# Antibody changes at the interface with a Rap1a immunity protein domain

The target is a Rap1a immunity protein domain-containing protein from a Gammaproteobacteria bacterium.

Target sequence: MRTALLLISLFFWSVGVDAQERPQVWDYGVKECRSFLAAFDGWESGVESGIAEYLRYRGWLSGLVTGLSLATDMDVLQGVEPDGALRRIRIYCDERPDDDYFTAVMNLMKQLNPPEN

Starting antibody Fv, numbered sequentially along each chain: VH: QVQLVQSGAEVKKPGASVKVSCKASGYTFTNYNIHWVRQAPGQGLEWMGWINPKSGNTNYAQKFQGRVTMTRDTSISTAYMELSRLRSDDTAVYYCARGSLLVSPYFIVYLDYWGQGTLVTVSS VL: DIQMTQSPSSLSASVGDRVTITCRASQSSSSGLNWYQQKPGKAPKLLIYAASNLASGVPSRFSGSGSGTDFTLTISSLQPEDFATYYCQQNYNSKYTFGQGTKVEIK

This is the structural model for those sequences.
């Protein structure tokens, strides 16, 4: 039932069809919020393995933000420093520990760049 | 409350330079790029470039590369566009506009607030 | 560079008419398309951003649709204040390109 009818309907439905898929997410972006929270707690407590893990999350964020800023010509964090951004992400993750880190980061950028009012 | 207020109209001779100012208020100036767009009489909108007020980085349309300089003074929330070696076909209204970002589901920049425009007339 | 072609270049319409303006990009991009309204002697005003989102204060008779290379601005019932020139705009590779404009005039 993968018929030519489906292909024909795609040609007739060019307007209003959302073809956008979730982007391929790699590395620390796919880790759950609960793993980020554990790293954040270890960093706050001064535990060496937690500090190392926290820095991996921060590095992932910084890399993504750099790429997005180049693509958009905008400071997507709106002046928030990386450590400040991670503190805000922690608040999101406290309420949604099963979300992935990528989703938490995207939520932060959405909050910092609200739609035109 | 967001406002962009531009400097007044100018009359210039060919070969001269003009510097148009754009004073921002009602938002954090350094968080949004300022775009410059011009419109010749009876013509459409033509993008000239942008400046990032935080870093001072610029990106110019190729047509204006080498003739346009965009600067800013963050202490007074003001952006500037200077166009040199003016020609009669540079006669236009010059607008500044603020670039805003829509994050989801896309990463789309749009120009949400515009200055009132500055007429620059180049005549011999 | 991306080129933006609007159709029609101008149109005449009566109050109450349904008006449709199209914008075609020379290549598909992941960026949405923005629409601006400009009345004579005035600065452009943001009308629609990211293809379909109404800017603040824009009446609901305005709508936008489309994706890929083909986009449409629709005014469901034209009002006297809607006689203006409309521009589409898209950015690609850090360049910002406007369509040539569509002038909507009173019949």
């Amino acid at each position: 039932m993968r018929t030519a009818l489906l292909l024909i309907s795609l040609f007739f439905w060019s307007v209003g069809v959302d073809a956008q898929e979730r982007p391929q997410v790699w590395d620390y972006g796919v880790k759950e919020c609960r793993s980020f929270l554990a790293a954040f707690d270890g960093w706050e407590s001064g535990v060496e393995s937690g500090i190392a893990e926290y820095l991996r999350y921060r590095g992932w964020l910084s890399g993504l933000v750099t790429g997005l800023s180049l693509a958009t010509d905008m400071d997507v964090l709106q002046g928030v420093e990386p450590d400040g951004a991670l503190r805000r992400i922690r608040i999101y993750c406290d309420e949604r520990p099963d979300d992935d880190y990528f989703t938490a980061v995207m939520n932060l950028m959405k909050q910092l760049n609200p739609p035109e009012n | 409350q967001v406002q962009l207020v531009q400097s007044g109209a100018e009359v210039k001779k060919p070969g001269a330079s003009v510097k148009v100012s754009c004073k921002a208020s009602g938002y954090t100036f350094t968080n949004y790029n300022i775009h410059w767009v011009r419109q010749a009489p009876g013509q459409g909108l033509e993008w000239m470039g942008w400046i990032n007020p935080k870093s001072g980085n610029t990106n110019y349309a190729q047509k204006f590369q080498g003739r346009v300089t965009m600067t800013r003074d963050t202490s007074i929330s003001t952006a500037y566009m200077e166009l040199s070696r003016l020609r009669s076909d540079d006669t236009a209204v010059y607008y500044c506009a603020r670039g805003s970002l829509l994050v989801s589901p896309y990463f789309i920049v749009y120009l949400d607030y515009w200055g009132q425009g500055t007429l620059v007339t180049v005549s011999s | 560079d991306i080129q933006m072609t609007q159709s029609p270049s101008s149109l005449s319409a009566s109050v109450g008419d349904r008006v449709t303006i199209t914008c075609r990009a020379s290549q598909s991009s992941s960026s949405g398309l923005n629409w601006y309204q400009q009345k004579p002697g005035k600065a452009p005003k943001l009308l629609i951003y990211a293809a379909s989102n109404l800017a603040s204060g824009v009446p609901s008779r305005f709508s936008g649709s489309g994706s890929g290379t083909d986009f449409t601005l629709t005014i469901s019932s034209l009002q006297p204040e809607d006689f203006a020139t409309y521009y589409c705009q898209q950015n690609y590779n850090s360049k910002y390109t406007f369509g040539q404009g569509t002038k909507v005039e009173i019949k």

All structures and binding effects described here are computed, and none is measured.

## Contacts around target Asp73 and Glu116

Engineered into the starting design, heavy-chain Asp112Ser and light-chain Ser94His are predicted to tighten binding. In CDR-H3, Asp112 lies against target Glu116, whereas serine hydrogen-bonds to it, plausibly relieving repulsion between like charges. In CDR-L3, His94 keeps the serine's hydrogen bond to target Asp73 and adds close contact with it. The pose shifts, and heavy-chain Arg98 gains a salt bridge to Glu116. Neither change can be credited alone, and both pass into the incumbent, the best design so far.

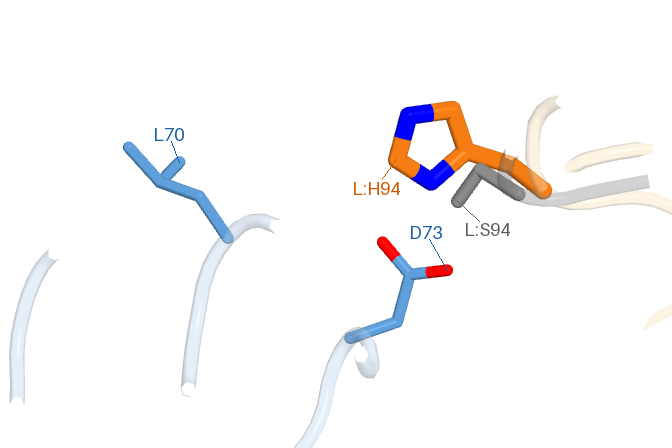
Light-chain Ser94His near target Leu70 and Asp73, with the old side chain gray, the new one orange and target residues blue. In every panel, a dashed line is a polar contact in that particular model; the text goes by what most predictions agree on, which may be fewer bonds.

Swapping in heavy-chain Ser112Asp with light-chain Ser30Tyr and His94Ser is expected to leave a far weaker binder. The mutant has no reliable pose. It amounts to the starting design plus Tyr30, which casts suspicion on that bulky ring, although Ser30 in CDR-L1 has no consistent target contact to lose.

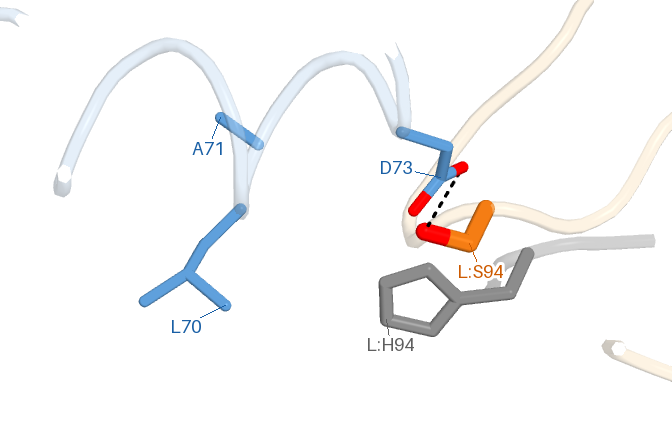
Light-chain His94Ser beside target Leu70, Ala71 and Asp73.

## CDR-H3 and its neighbors

The heavy-chain Leu101Tyr and Val103Met mutant probably binds far less strongly. In the incumbent, Leu101 nestles among target Thr72, Met74, Val76 and Asn113, while Val103 meets target Met109, Lys110 and Asn113. The mutant cannot be placed with confidence, suggesting that this largely nonpolar patch does not accommodate one or both larger side chains.

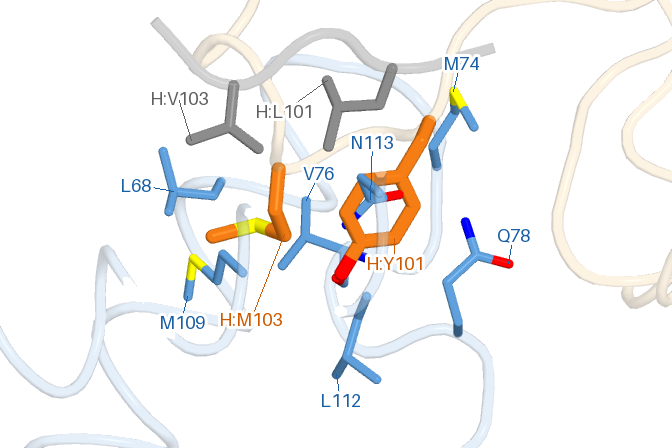
Heavy-chain Leu101Tyr and Val103Met, overlaid on the incumbent's pose, near target Met74, Val76, Met109 and Asn113.

After heavy-chain Leu102Gln, the predicted affinity is about the same. Leucine rests on target Pro115 and glutamine only grazes it, so this nonpolar contact appears to contribute little. The change is not kept at this stage.

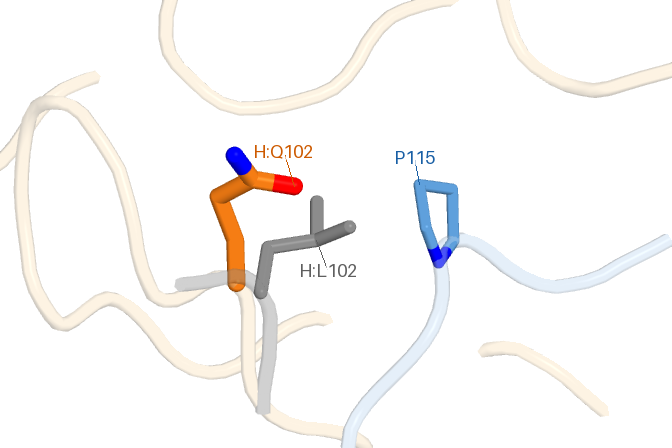
Heavy-chain Leu102Gln next to target Pro115.

For the heavy-chain Asn52Asp, Val103Ile and Tyr113Ser mutant, the computed strength of binding shrinks. Ile103 reaches the same target residues as valine, but in the shifted pose Ser113 loses the tyrosine's contact with target Glu116. In CDR-H2, Asn52 brushes target Asp73, whereas aspartate makes no steady contact. Either the missing ring or an acid introduced near another acid could explain the decline.

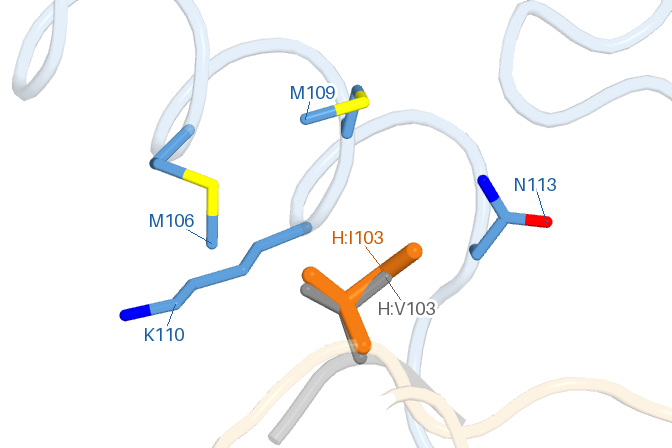
Heavy-chain Val103Ile among target Met106, Met109, Lys110 and Asn113.

Introduced into the incumbent, heavy-chain Ser100Arg and Leu102Ile with light-chain Tyr96Gln are predicted to loosen binding sharply. No dependable pose emerges. Ser100 normally hydrogen-bonds to target Glu116, and arginine may be too large there despite its complementary charge. Leu102 touches target Pro115 and Tyr96 has no steady contact, but their changes may also contribute.

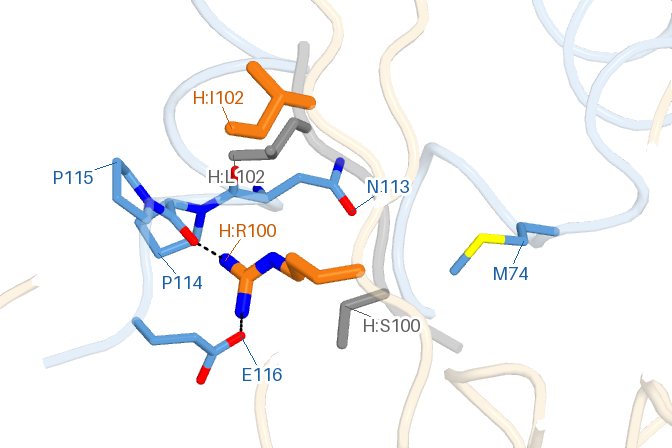
Heavy-chain Ser100Arg and Leu102Ile near target Met74, Pro115 and Glu116.

Swapping in heavy-chain Tyr113Phe should, by prediction, leave about as good a binder. Either ring lies against target Glu116, so the hydroxyl seems dispensable. The pose shifts and heavy-chain Tyr110 gains a hydrogen bond to the Glu116 backbone, but the incumbent stands.

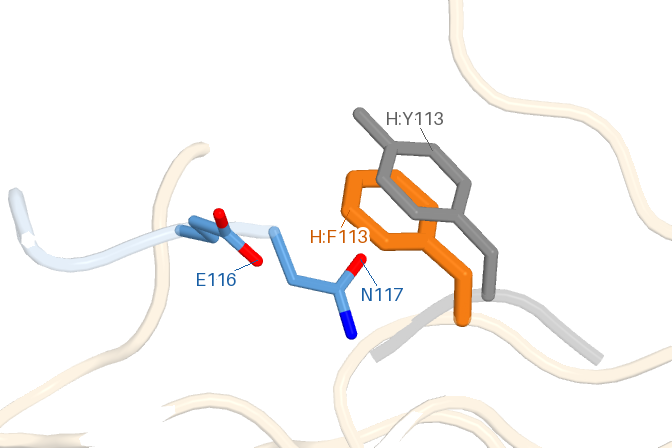
Heavy-chain Tyr113Phe by target Glu116 and Asn117, with the incumbent overlaid on the new pose.

## The target loop from Thr72 to Gln78

The heavy-chain Asn31Gly mutant is modelled to bind about as strongly. In CDR-H1, Asn31 touches target Gln78 and hydrogen-bonds to its backbone. In a shifted pose, glycine bonds to Gln78 through its own backbone, which may compensate for the missing side chain. The change is not retained.

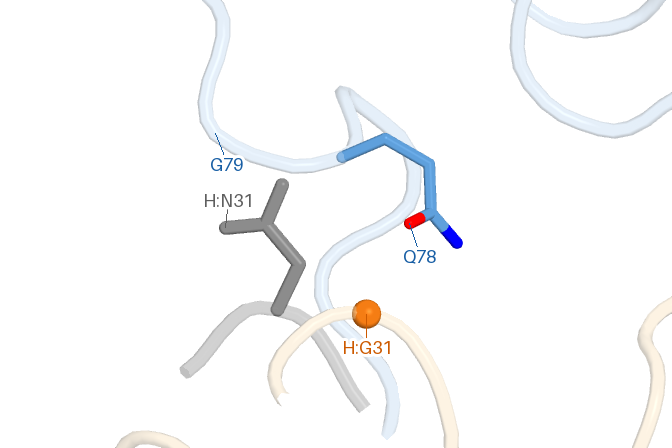
Heavy-chain Asn31Gly beside target Gln78 and Gly79.

After heavy-chain Asn31Ala and Gly99Tyr, the predicted affinity is far lower. The mutant lacks a trustworthy pose. Because position 31 tolerates losing its side chain, the likelier cause is the rigid ring replacing Gly99, a CDR-H3 residue that only skims target Met74.

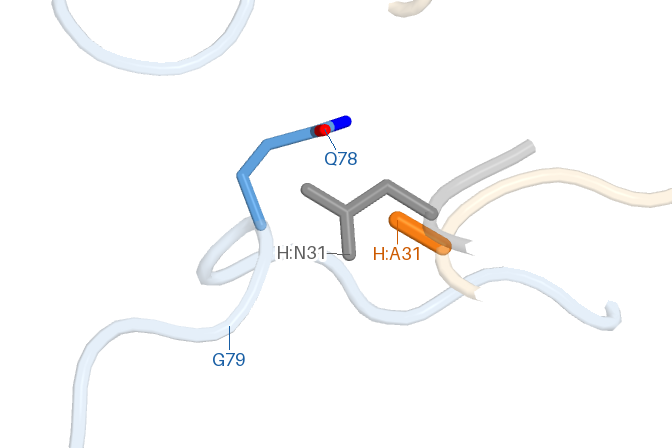
Heavy-chain Asn31Ala, overlaid on the incumbent's pose, near target Gln78 and Gly79.

For the light-chain Asn91Phe and His94Ser mutant, the expected strength of binding falls. Phe91 reaches target Thr72, which asparagine does not steadily contact. Ser94 still hydrogen-bonds to target Asp73 but lacks the histidine's broader contact, and heavy-chain Val109 leaves target Met74 as the pose shifts. The result fits a useful role for His94, though Phe91 could itself disturb the fit.

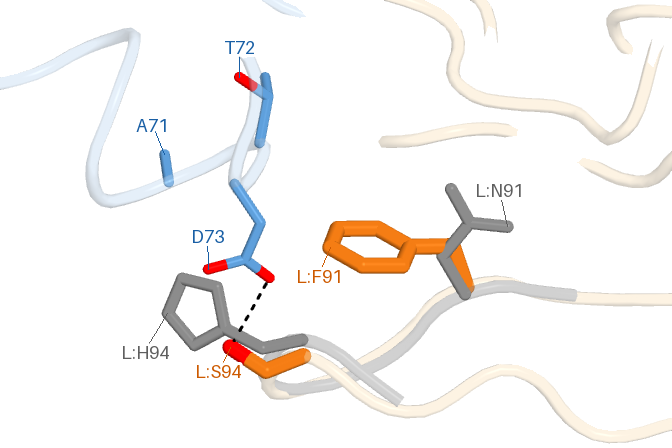
Light-chain His94Ser and Asn91Phe by target Ala71, Thr72 and Asp73, with the incumbent overlaid on the new pose.

## The heavy-chain loops and the target's C-terminal region

Built into the incumbent, heavy-chain Arg98Lys and light-chain Tyr96Leu are predicted to preserve binding. Lysine maintains the salt bridge to target Glu116, suggesting that either positive side chain serves. Neither residue at light-chain position 96 steadily contacts the target. The pose shifts, trading some CDR-H3 contacts for others, and neither change is kept.

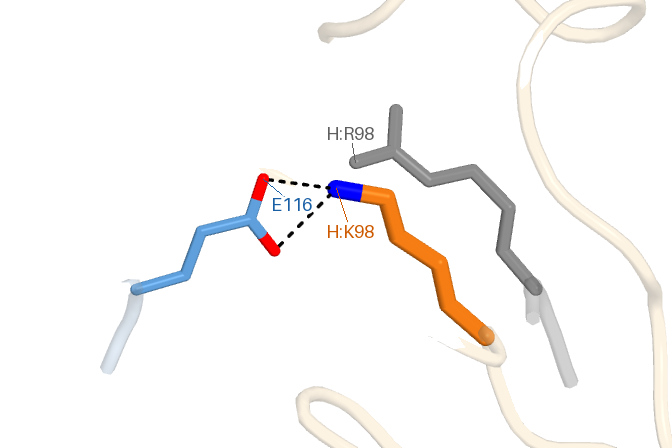
Heavy-chain Arg98Lys facing target Glu116.

Swapping in heavy-chain Tyr32Ser, Leu101Met and Val103Asn is expected to leave a much weaker binder. No convincing pose is found. Serine removes the CDR-H1 ring that meets target Met74 and Gln78, methionine reshapes the contact at position 101, and asparagine puts a polar group where valine meets target Met109. Any of these could be responsible.

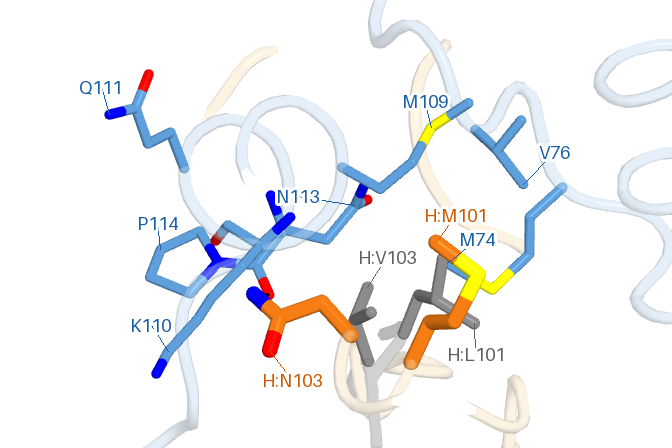
Heavy-chain Leu101Met and Val103Asn near target Met74, Val76, Met109, Lys110 and Asn113.

The heavy-chain Asn31Leu, Gly99Met and Tyr113Phe mutant is predicted to bind more strongly. Leu31 gives up the hydrogen bond but stays against target Gln78, Met99 presses on target Met74, and Phe113 remains against target Glu116. The pose shifts, with heavy-chain Tyr110 bonding to the Glu116 backbone and heavy-chain Lys54 losing its salt bridge to target Asp75.

Since Tyr113Phe alone has little effect, added nonpolar contact at position 31 or 99 is a plausible source of the gain. Flexible methionine may fit where tyrosine apparently does not. All three changes enter the incumbent.

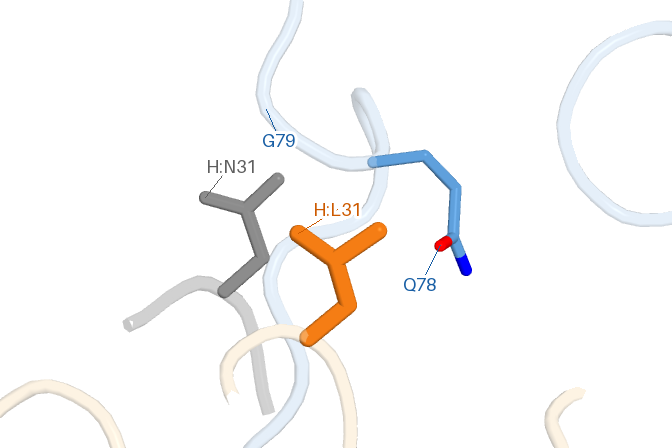
Heavy-chain Asn31Leu beside target Gln78 and Gly79.

After heavy-chain Leu102Gln in this new background, the predicted affinity is higher. Glutamine now holds the contact with target Pro115. Heavy-chain Tyr110 moves its hydrogen bond from the Glu116 backbone to target Asn117, which light-chain Ala55 also reaches, while heavy-chain Ser104 leaves target Lys110. The same change is neutral in the earlier incumbent, so its benefit seems to depend on the surrounding residues and pose. It is carried forward.

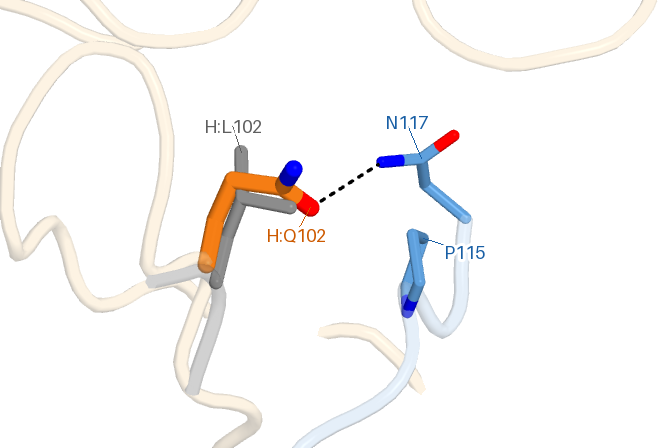
Heavy-chain Leu102Gln near target Pro115 and Asn117.

## The aromatic and nonpolar residues of CDR-H1 and CDR-H3

For the heavy-chain Tyr32Gly, Tyr106Trp and Tyr110Phe mutant, the modelled strength of binding drops. Gly32 loses the tyrosine's contact with target Met74 and its hydrogen bond to target Gln78. Phe110, lacking a hydroxyl, no longer engages target Asn117, and light-chain Ala55 and Ser56 also let go of it as the pose shifts. Trp106 newly reaches target Arg22 and Pro23, but the gains apparently do not offset these losses.

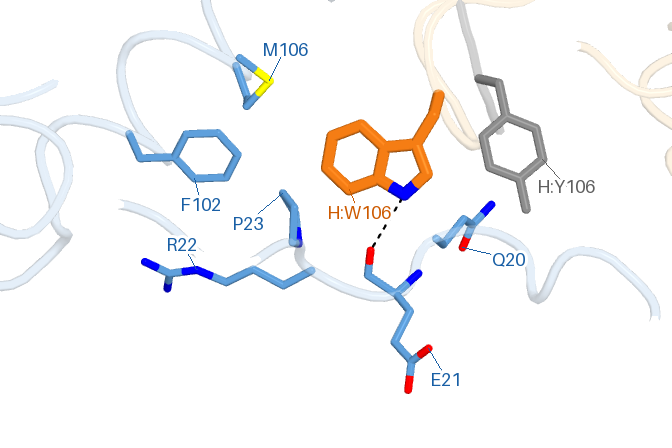
Heavy-chain Tyr106Trp near target Gln20, Glu21, Arg22 and Pro23.

Placed in the incumbent, heavy-chain Leu31Lys and Leu101Ile are predicted to loosen binding greatly. Lys31 still touches target Gln78. Ile101 keeps target Thr72, Met74 and Asn113 but misses Val76, and light-chain Ala55 loses target Asn117. Isoleucine's earlier branch point may suit the patch poorly, or the lysine's charge may be unwelcome, but these modest contact differences do not explain so large a drop.

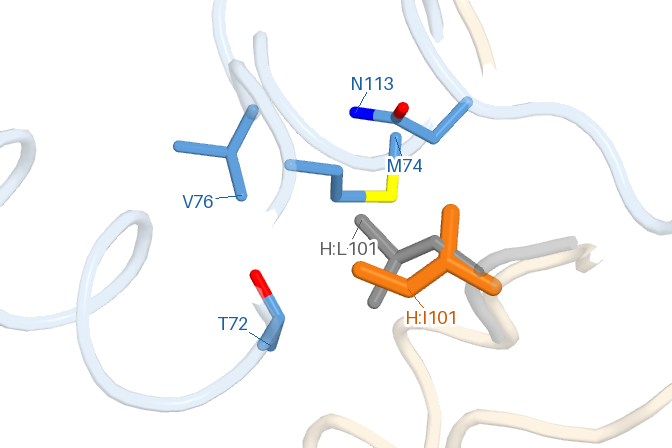
Heavy-chain Leu101Ile among target Thr72, Met74, Val76 and Asn113.

Swapping in heavy-chain Tyr106His is expected to leave an equally good binder, or nearly so. Neither side chain contacts the target consistently, which fits the lack of effect, and the incumbent stands.

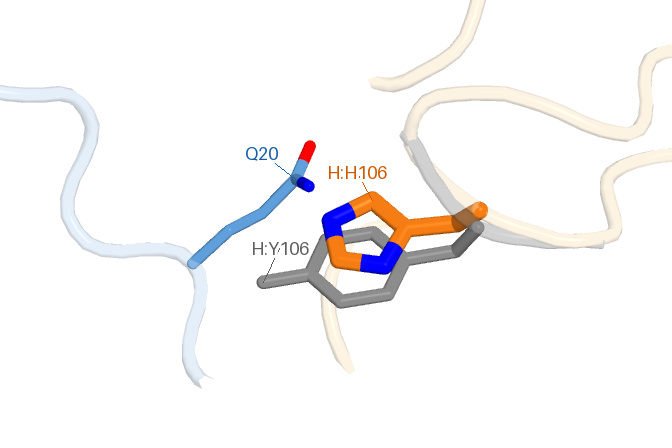
Heavy-chain Tyr106His near target Gln20.

## The resulting interface

The best design carries heavy-chain Asn31Leu, Gly99Met, Leu102Gln, Asp112Ser and Tyr113Phe, together with light-chain Ser94His. It is predicted to bind far better than the starting design, although its interface is modelled with only moderate confidence.

Final sequence: VH: QVQLVQSGAEVKKPGASVKVSCKASGYTFTLYNIHWVRQAPGQGLEWMGWINPKSGNTNYAQKFQGRVTMTRDTSISTAYMELSRLRSDDTAVYYCARMSLQVSPYFIVYLSFWGQGTLVTVSS VL: DIQMTQSPSSLSASVGDRVTITCRASQSSSSGLNWYQQKPGKAPKLLIYAASNLASGVPSRFSGSGSGTDFTLTISSLQPEDFATYYCQQNYNHKYTFGQGTKVEIK

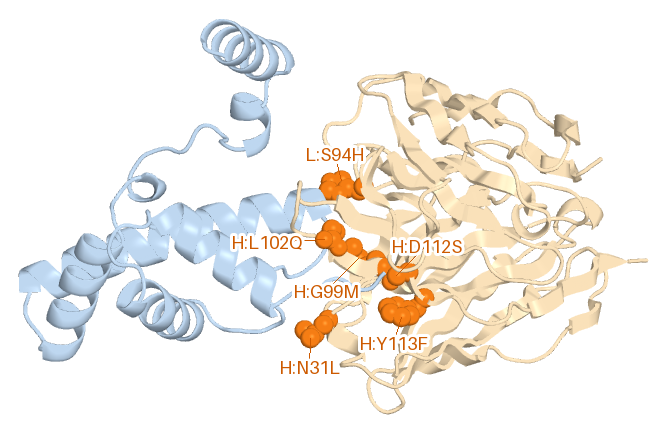
The final complex, with the target pale blue, the binder pale orange and side chains that differ from the start as orange spheres.

The predictions favor a nonpolar CDR-H3 core. Heavy-chain Met99 and Leu101 cover the patch around target Met74, while Val103 and Phe107 meet the helical surface bearing target Leu68, Met106 and Met109. Every mutant that replaces Leu101 or Val103 fares worse, though always alongside other changes.

Around this core, the predictions favor polar partners for the target's acids. Target Asp73 takes hydrogen bonds from light-chain His94 and, at its backbone, heavy-chain Asn33, with heavy-chain Trp50 alongside. Target Glu116 suits a positive charge at heavy-chain position 98, small neutral residues at 100 and 112, and a ring at 113. Heavy-chain Tyr32 and Tyr110 supply hydrogen bonds to target Gln78 and Asn117, with Leu31 beside Gln78 and Gln102 against target Pro115.

The computed results argue against adding acids near target Asp73 or Glu116, removing those tyrosines, or introducing tyrosine at heavy-chain position 99, arginine at heavy-chain 100 or tyrosine at light-chain 30. These cautions all rest on combined changes, so each remains an inference.